# Substitutions in a minibinder against a CENP-V/GFA domain protein

The target is a CENP-V/GFA domain-containing protein from Burkholderiales.

Target sequence: MTAAFHGSCHCAAVRFRCELEVQQPTSRCNCSICRKSRFWKTLVAGDRFTLLQGRQALAEYRFGSRRIAHMFCRHCGVKVYGHSGAEAFGQEFYAVNLACLDDVRDEDLAALPLAYEDGRHDDWASAPAVTCIL

Starting binder sequence: SMSDEELIRLLLQLIRENKNPKLSRTIRRRVEEAMKEAKERGDSREIRRLLYRLLIALIFHDER

Modelled complex:
């Protein structure tokens, strides 16, 4: 069972819709890009994500293997989502910034499952020792 | 939305294509454990959370 939610960057130039499950898993990671972005994220398959407005306002950042597009509003600087151009998998995926959702109650968002990830050490079996800064 | 079987199939495909052997072994073991637990309990909510967590790690992790 899913419900639709709408999100935006701070200046509202970028707007999107996504569908989230009732107990949508969420995560925060200590890898370099996520730590610097304070990126509270969830995975959404491409058929559950729609960019409604602001493609021209998005700035793209890639690093490392360059297979991940990190998308920011070029006007206000807010990271909106990550996008895998993973056509080799036969599907597209989005990592949506949950802080960008506009039509969800804070209590409902806070009740979603949250995992802390130690991506810095490539350790997906354990949470990192320090999580309060993520 | 994707079923647990579709998530598992996608994870196995991404493991085959991933060039990080430590990550691939960890993911494979966790997927096998998740399948065993789901079979034994019939309650897949924690298993589904694990599968999503592993998918985001494989798709959206890039520290190289």

All structures and binding changes described here are computed predictions, not measurements.

1. Carrying I56Y, the binder is predicted to attach to the target about as firmly as before. In helix 3, Ile56 rests against target Lys41 and Leu43. Tyrosine keeps Lys41 but exchanges Leu43 for target Trp124, so the larger ring seems to trade one contact for another. The starting design remains the running best.

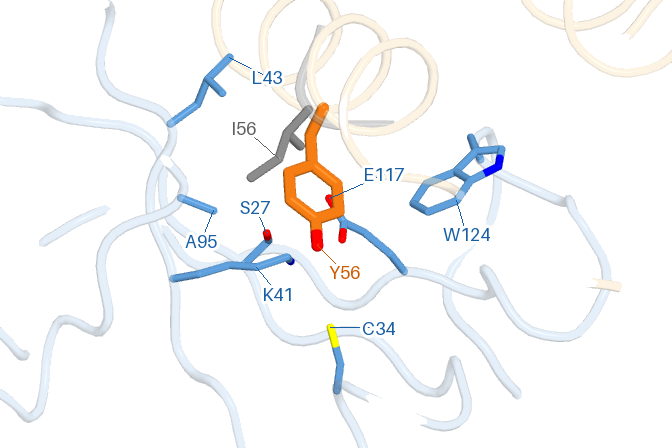
I56Y, with the old side chain gray, the new one orange, and target residues including Lys41, Leu43 and Trp124 blue. Throughout, dashed lines are the polar contacts of just the one model drawn; the text goes by what most predictions agree on, which may be fewer bonds.

2. The short version for L14M/N20D: likely worse binding. Position 14 in helix 1 touches target Phe89 as either leucine or methionine, while loop position 20 has no lasting target contact in either form. Elsewhere, binder Asp62 leaves target Gly64, and binder Arg64 gains a backbone hydrogen bond to target Ser32. These shifts do not reveal which substitution costs more, and both are dropped.

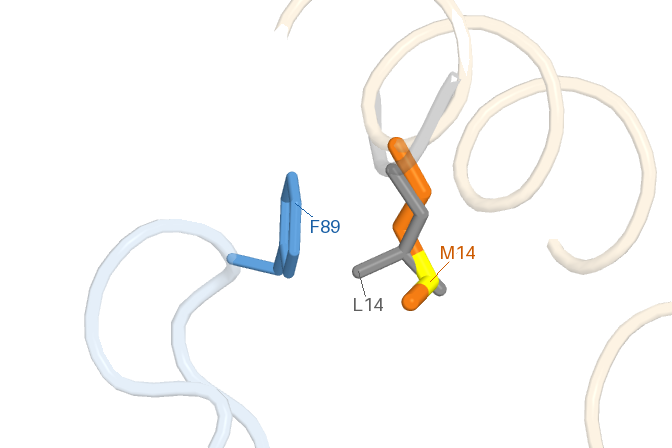
L14M beside target Phe89.

3. In silico, L58D should lower affinity for the target. Leu58 in helix 3 only grazes target Arg67, yet with aspartate the binder cannot be placed reliably. Aspartate is a poor helix former and costly to bury, so it may disturb the binder's own fold. Leucine stays.

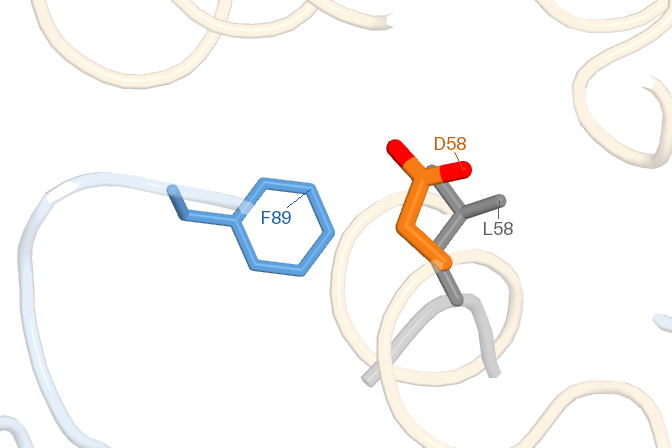
L58D, shown with target Phe89.

4. With E17L/D62K, the binder is expected to attach less firmly. Glu17 in helix 1 lies against target Phe89, and Asp62 in the binder's tail hydrogen-bonds to the side chain and backbone of target Ser65. The mutant has no dependable bound arrangement, so its contacts cannot be read. Lysine cannot accept hydrogen bonds as a carboxylate does, a plausible cause, but E17L may contribute. Neither is kept.

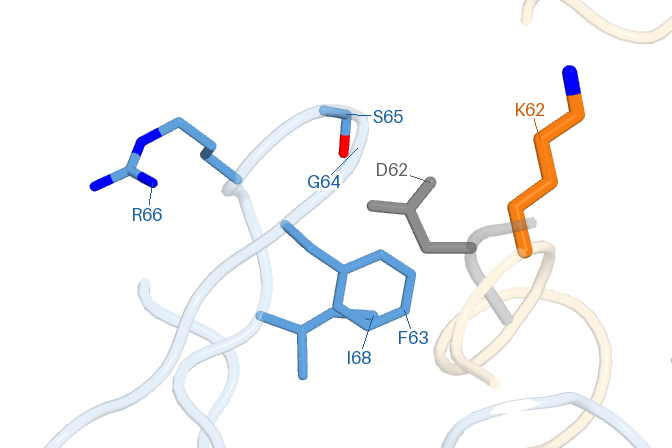
D62K laid onto the earlier design's pose, near target Phe63, Gly64, Ser65, Arg66 and Ile68.

5. The short version for D62E: likely no change in binding. Glutamate preserves the hydrogen bonds to target Ser65, moves its packing from target Gly64 and Ser65 to Phe63 and Ile68, and adds a salt bridge to target Arg67. Either acid appears to suit this target loop, and the running best keeps Asp62.

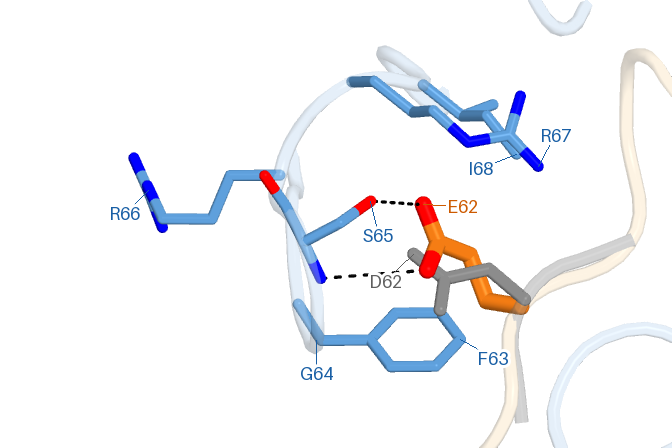
D62E with target Phe63, Ser65, Arg67 and Ile68.

6. In silico, R53Y should leave affinity about where it is. Arg53 in helix 3 contacts target Ala115. Tyrosine also reaches target Pro25 and Ser27 and hydrogen-bonds to the backbone of target Thr26. Binder His61, however, loses its backbone hydrogen bond to target Arg67. A richer set of local contacts need not improve the whole interface, and Arg53 stays.

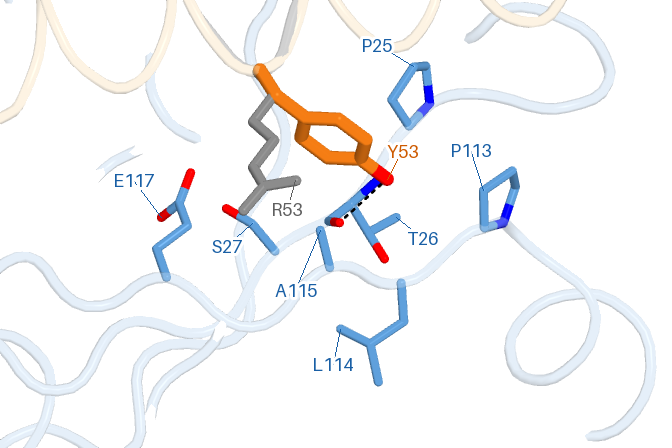
R53Y among target Pro25, Thr26, Ser27 and Ala115.

7. Carrying Q13R/R49Q, the binder is predicted to attach more firmly. Gln13 in helix 1 only brushes target Ala88 and Phe89, whereas the longer arginine hydrogen-bonds to target Gln91 and the Phe89 backbone. In helix 3, Gln49 retains the contact with target Pro113 and adds Pro25. Binder Ile59 also gains target Leu43 and Phe89. Either substitution could be responsible, and both enter the running best.

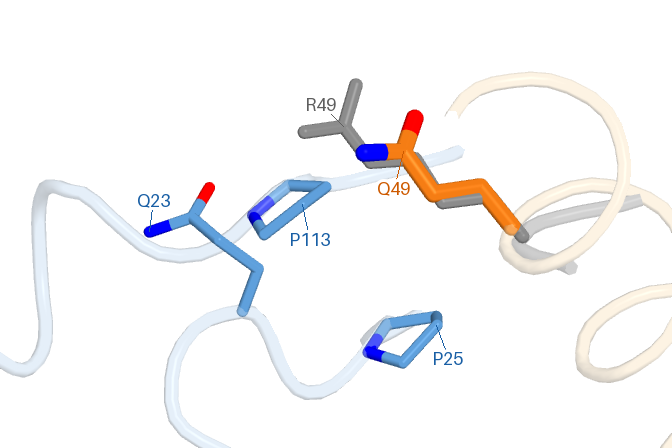
R49Q with target Gln23, Pro25 and Pro113.

8. For T26Q/E37R, the short version is that binding likely stays the same. Both sit in helix 2, initially without stable target contacts. Gln26 reaches target Ala125 as binder Arg30 lets go of it, which may amount to an even exchange, and Arg37 finds no partner. The pair is set aside.

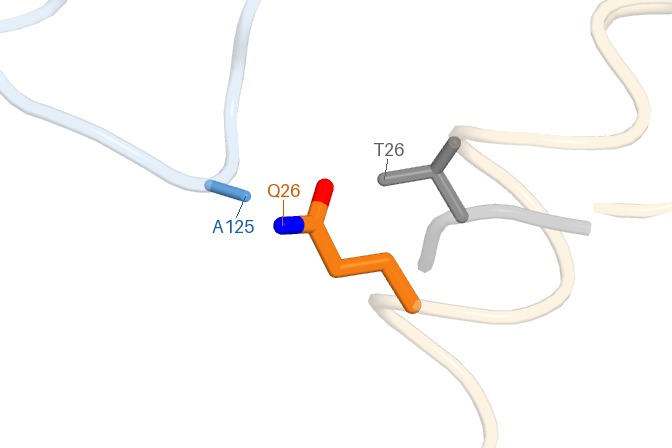
T26Q beside target Ala125.

9. In silico, R45M/H61R should reduce affinity. Position 45 in helix 3 hardly meets the target before or after. In the tail, His61 sits against target Gly119 and Trp124 and hydrogen-bonds to Asp122. Arginine keeps Trp124 and makes a salt bridge with Asp122, but gives up Gly119. Binder Arg13 also loses its hydrogen bonds to the target. Those losses may outweigh the new charge pair, though neither substitution is isolated. Both are discarded.

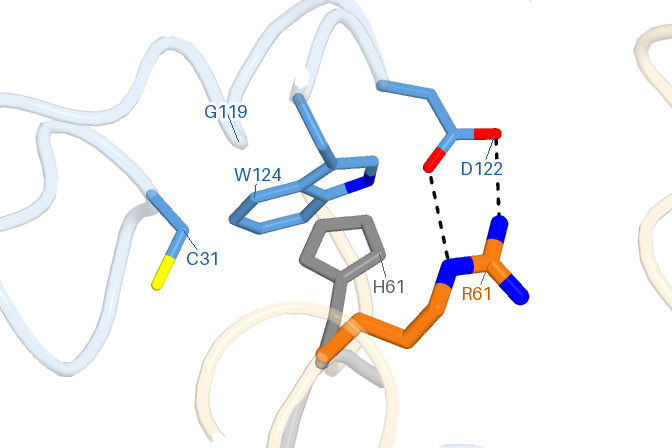
H61R with target Cys31, Gly119, Asp122 and Trp124.

10. With S1G/R48N, the binder is expected to hold on with about equal firmness. The N-terminal Ser1 touches target Glu21, and Arg48 in helix 3 forms a salt bridge with it. Glycine scarcely reaches Glu21, and asparagine makes no steady contact, suggesting that this bridge is dispensable. The running best is unchanged.

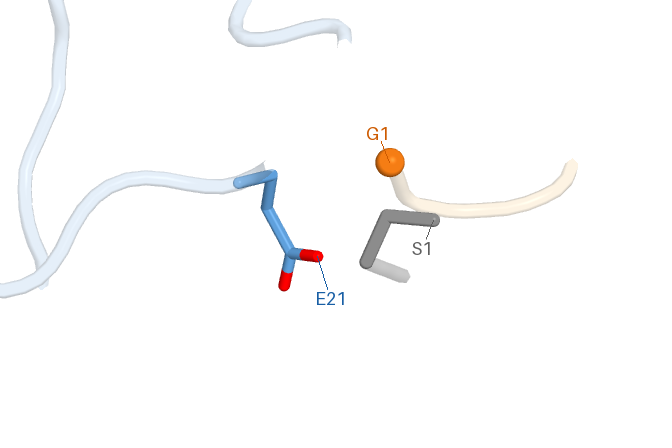
S1G near target Glu21, with the old binder laid onto the new pose.

11. The short version for L14A: likely better binding. Alanine still touches target Phe89, and binder Arg13 now packs there too, while binder Thr26 and Ile27 meet target Trp124. Hydrogen bonds to target Gln91 and Glu21 are lost. A smaller side chain may let the helices settle better against both aromatic residues, which would also fit the poorer result of the Met14 mutant. L14A is carried forward.

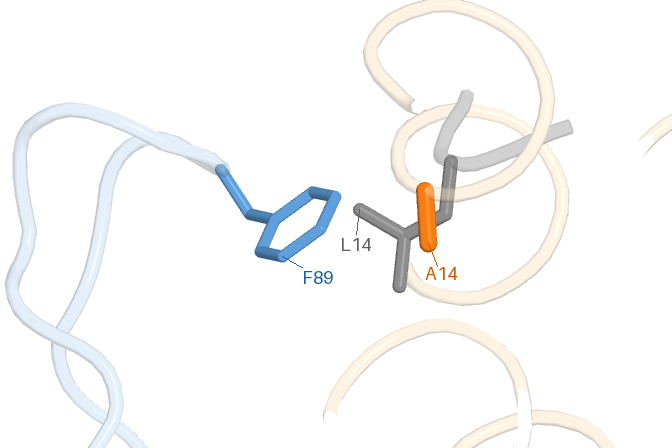
L14A beside target Phe89.

12. In silico, A57V should raise affinity for the target. This helix 3 position faces target Trp124 before and after, and valine's extra methyl groups probably fill the space beside the indole ring more fully. Binder Arg53 gains a salt bridge to target Glu117 and binder Leu10 reaches target Gln91, although binder Thr26 leaves Trp124. Val57 joins the running best.

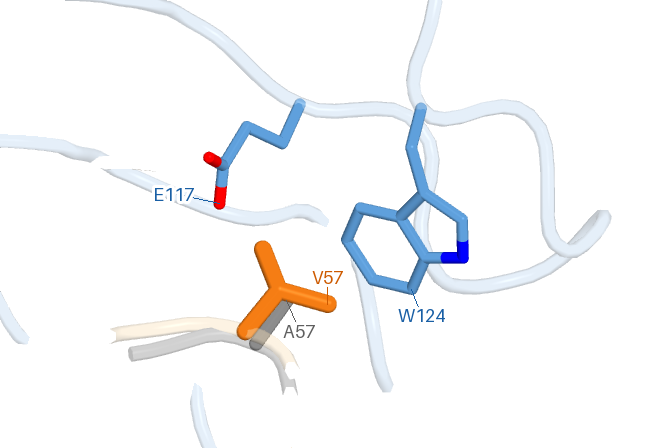
A57V with target Glu117 and Trp124.

13. Carrying S1G/L55F, the binder is predicted to attach far less firmly. Gly1 largely loses serine's contacts with target Met1 and Glu21. In helix 3, Phe55 meets target Leu43 as leucine does, but binder Leu10, Glu17 and Ile27 part from target Phe93, Phe89 and Trp124, respectively. Because S1G is tolerated in mutant 10, the bulky ring is the likelier culprit, perhaps by displacing the other helices. That comparison is indirect, and neither substitution is kept.

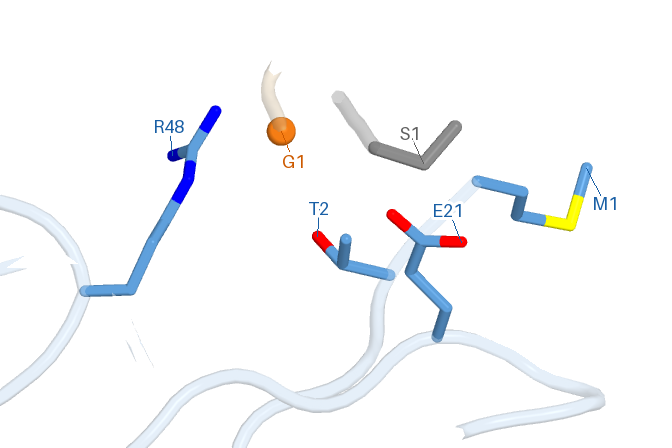
S1G with target Met1, Thr2, Glu21 and Arg48.

14. The short version for N18W/V57L: likely much worse binding. Loop residue Asn18 skims target Arg67 and Phe89, whereas tryptophan lies against target Trp124. Leu57 keeps valine's contact with Trp124 and extends to target Glu117. Binder Arg53 loses its salt bridge there, and binder Tyr52 trades hydrogen bonds to target Gln24 and Leu43 for Glu21. Crowding around Trp124 by either newcomer could explain this, and both are rejected.

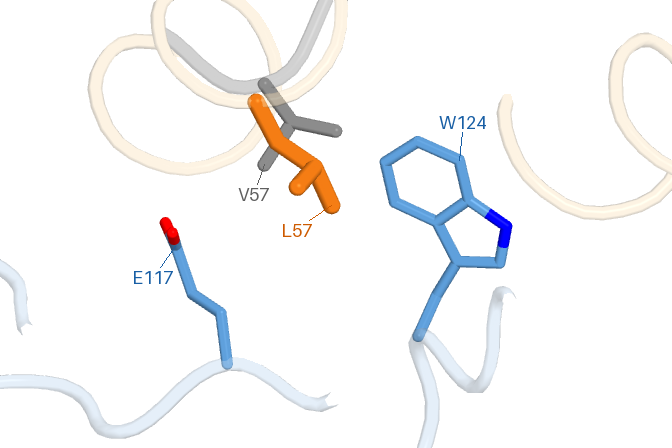
V57L with target Glu117 and Trp124.

15. In silico, R30M/I56G should increase affinity. In helix 2, Met30 keeps arginine's contact with target Ala125 and adds Trp124, a natural partner for a flexible nonpolar chain. Gly56 gives up isoleucine's packing against target Lys41, Thr42 and Leu43, leaving only a faint touch on Leu43. Methionine may more than repay that loss, or removing bulk may itself ease the fit. The two pass into the running best together.

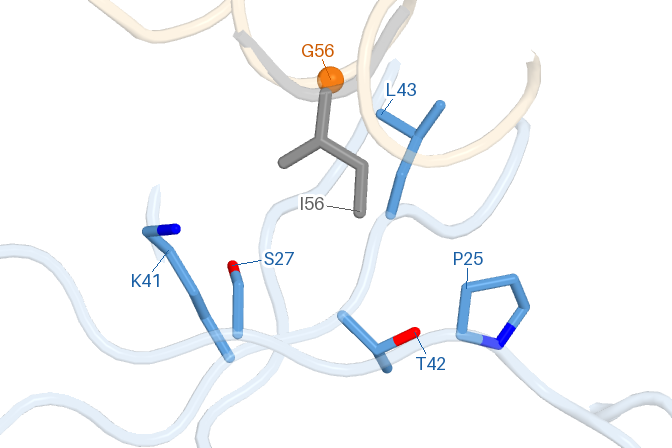
I56G with target Pro25, Ser27, Lys41, Thr42 and Leu43.

16. With R64H, the binder is expected to attach about as firmly as the running best. The C-terminal Arg64 leans on target Phe63, while histidine instead makes a backbone hydrogen bond to target Ser32. The chain end seems to accept either arrangement, and Arg64 stays.

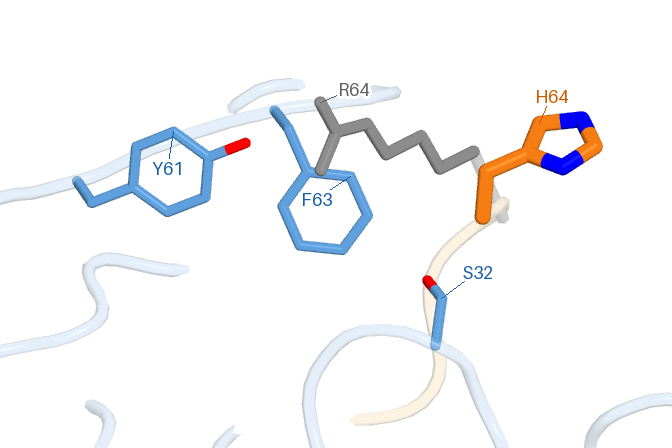
R64H with target Ser32, Tyr61 and Phe63.

The best design overall is mutant 15, which carries Q13R/L14A/R30M/R49Q/I56G/A57V and is predicted to bind far better than the starting design.

Final binder sequence: SMSDEELIRLLLRAIRENKNPKLSRTIRRMVEEAMKEAKERGDSREIRQLLYRLLGVLIFHDER

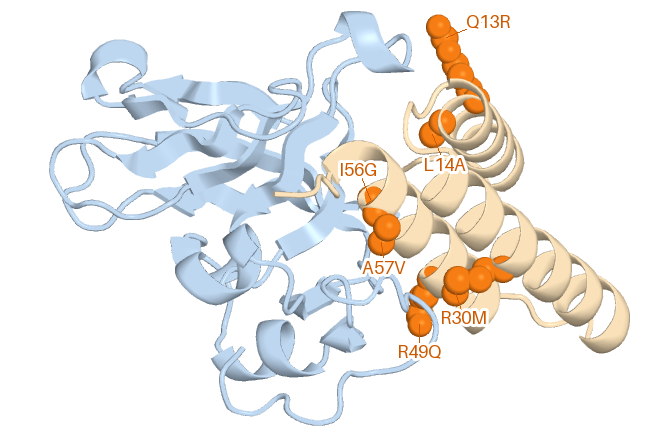
The final complex, with the target pale blue, the binder pale orange, and side chains that differ from the start as orange spheres.

The predictions favor a binder that covers the target's nonpolar patches with carefully sized side chains. Binder Phe60, never varied here, nestles among target Leu43, Ile68 and the strands bearing His83 and Phe93. Binder Tyr52 and Leu55 also cover Leu43, and binder Leu10 and Ile59 cover Phe93. Facing target Phe89, the favored binder has a small residue at 14. Facing target Trp124, it has valine at 57, with Leu23, Ile27, Met30 and His61 alongside. Only Ala14 and Val57 earn credit individually, while Arg13 with Gln49, and Met30 with Gly56, are favored as pairs.

Among polar contacts, the predictions support either acid at binder position 62 to hydrogen-bond with target Ser65, whereas the salt bridge to target Glu21 looks optional. They disfavor aspartate in place of binder Leu58. On the less certain evidence of paired substitutions, they also argue against lysine at 62, arginine at 61, methionine at 14 and, most strongly, extra bulk from phenylalanine at 55 or from tryptophan at 18 with leucine at 57.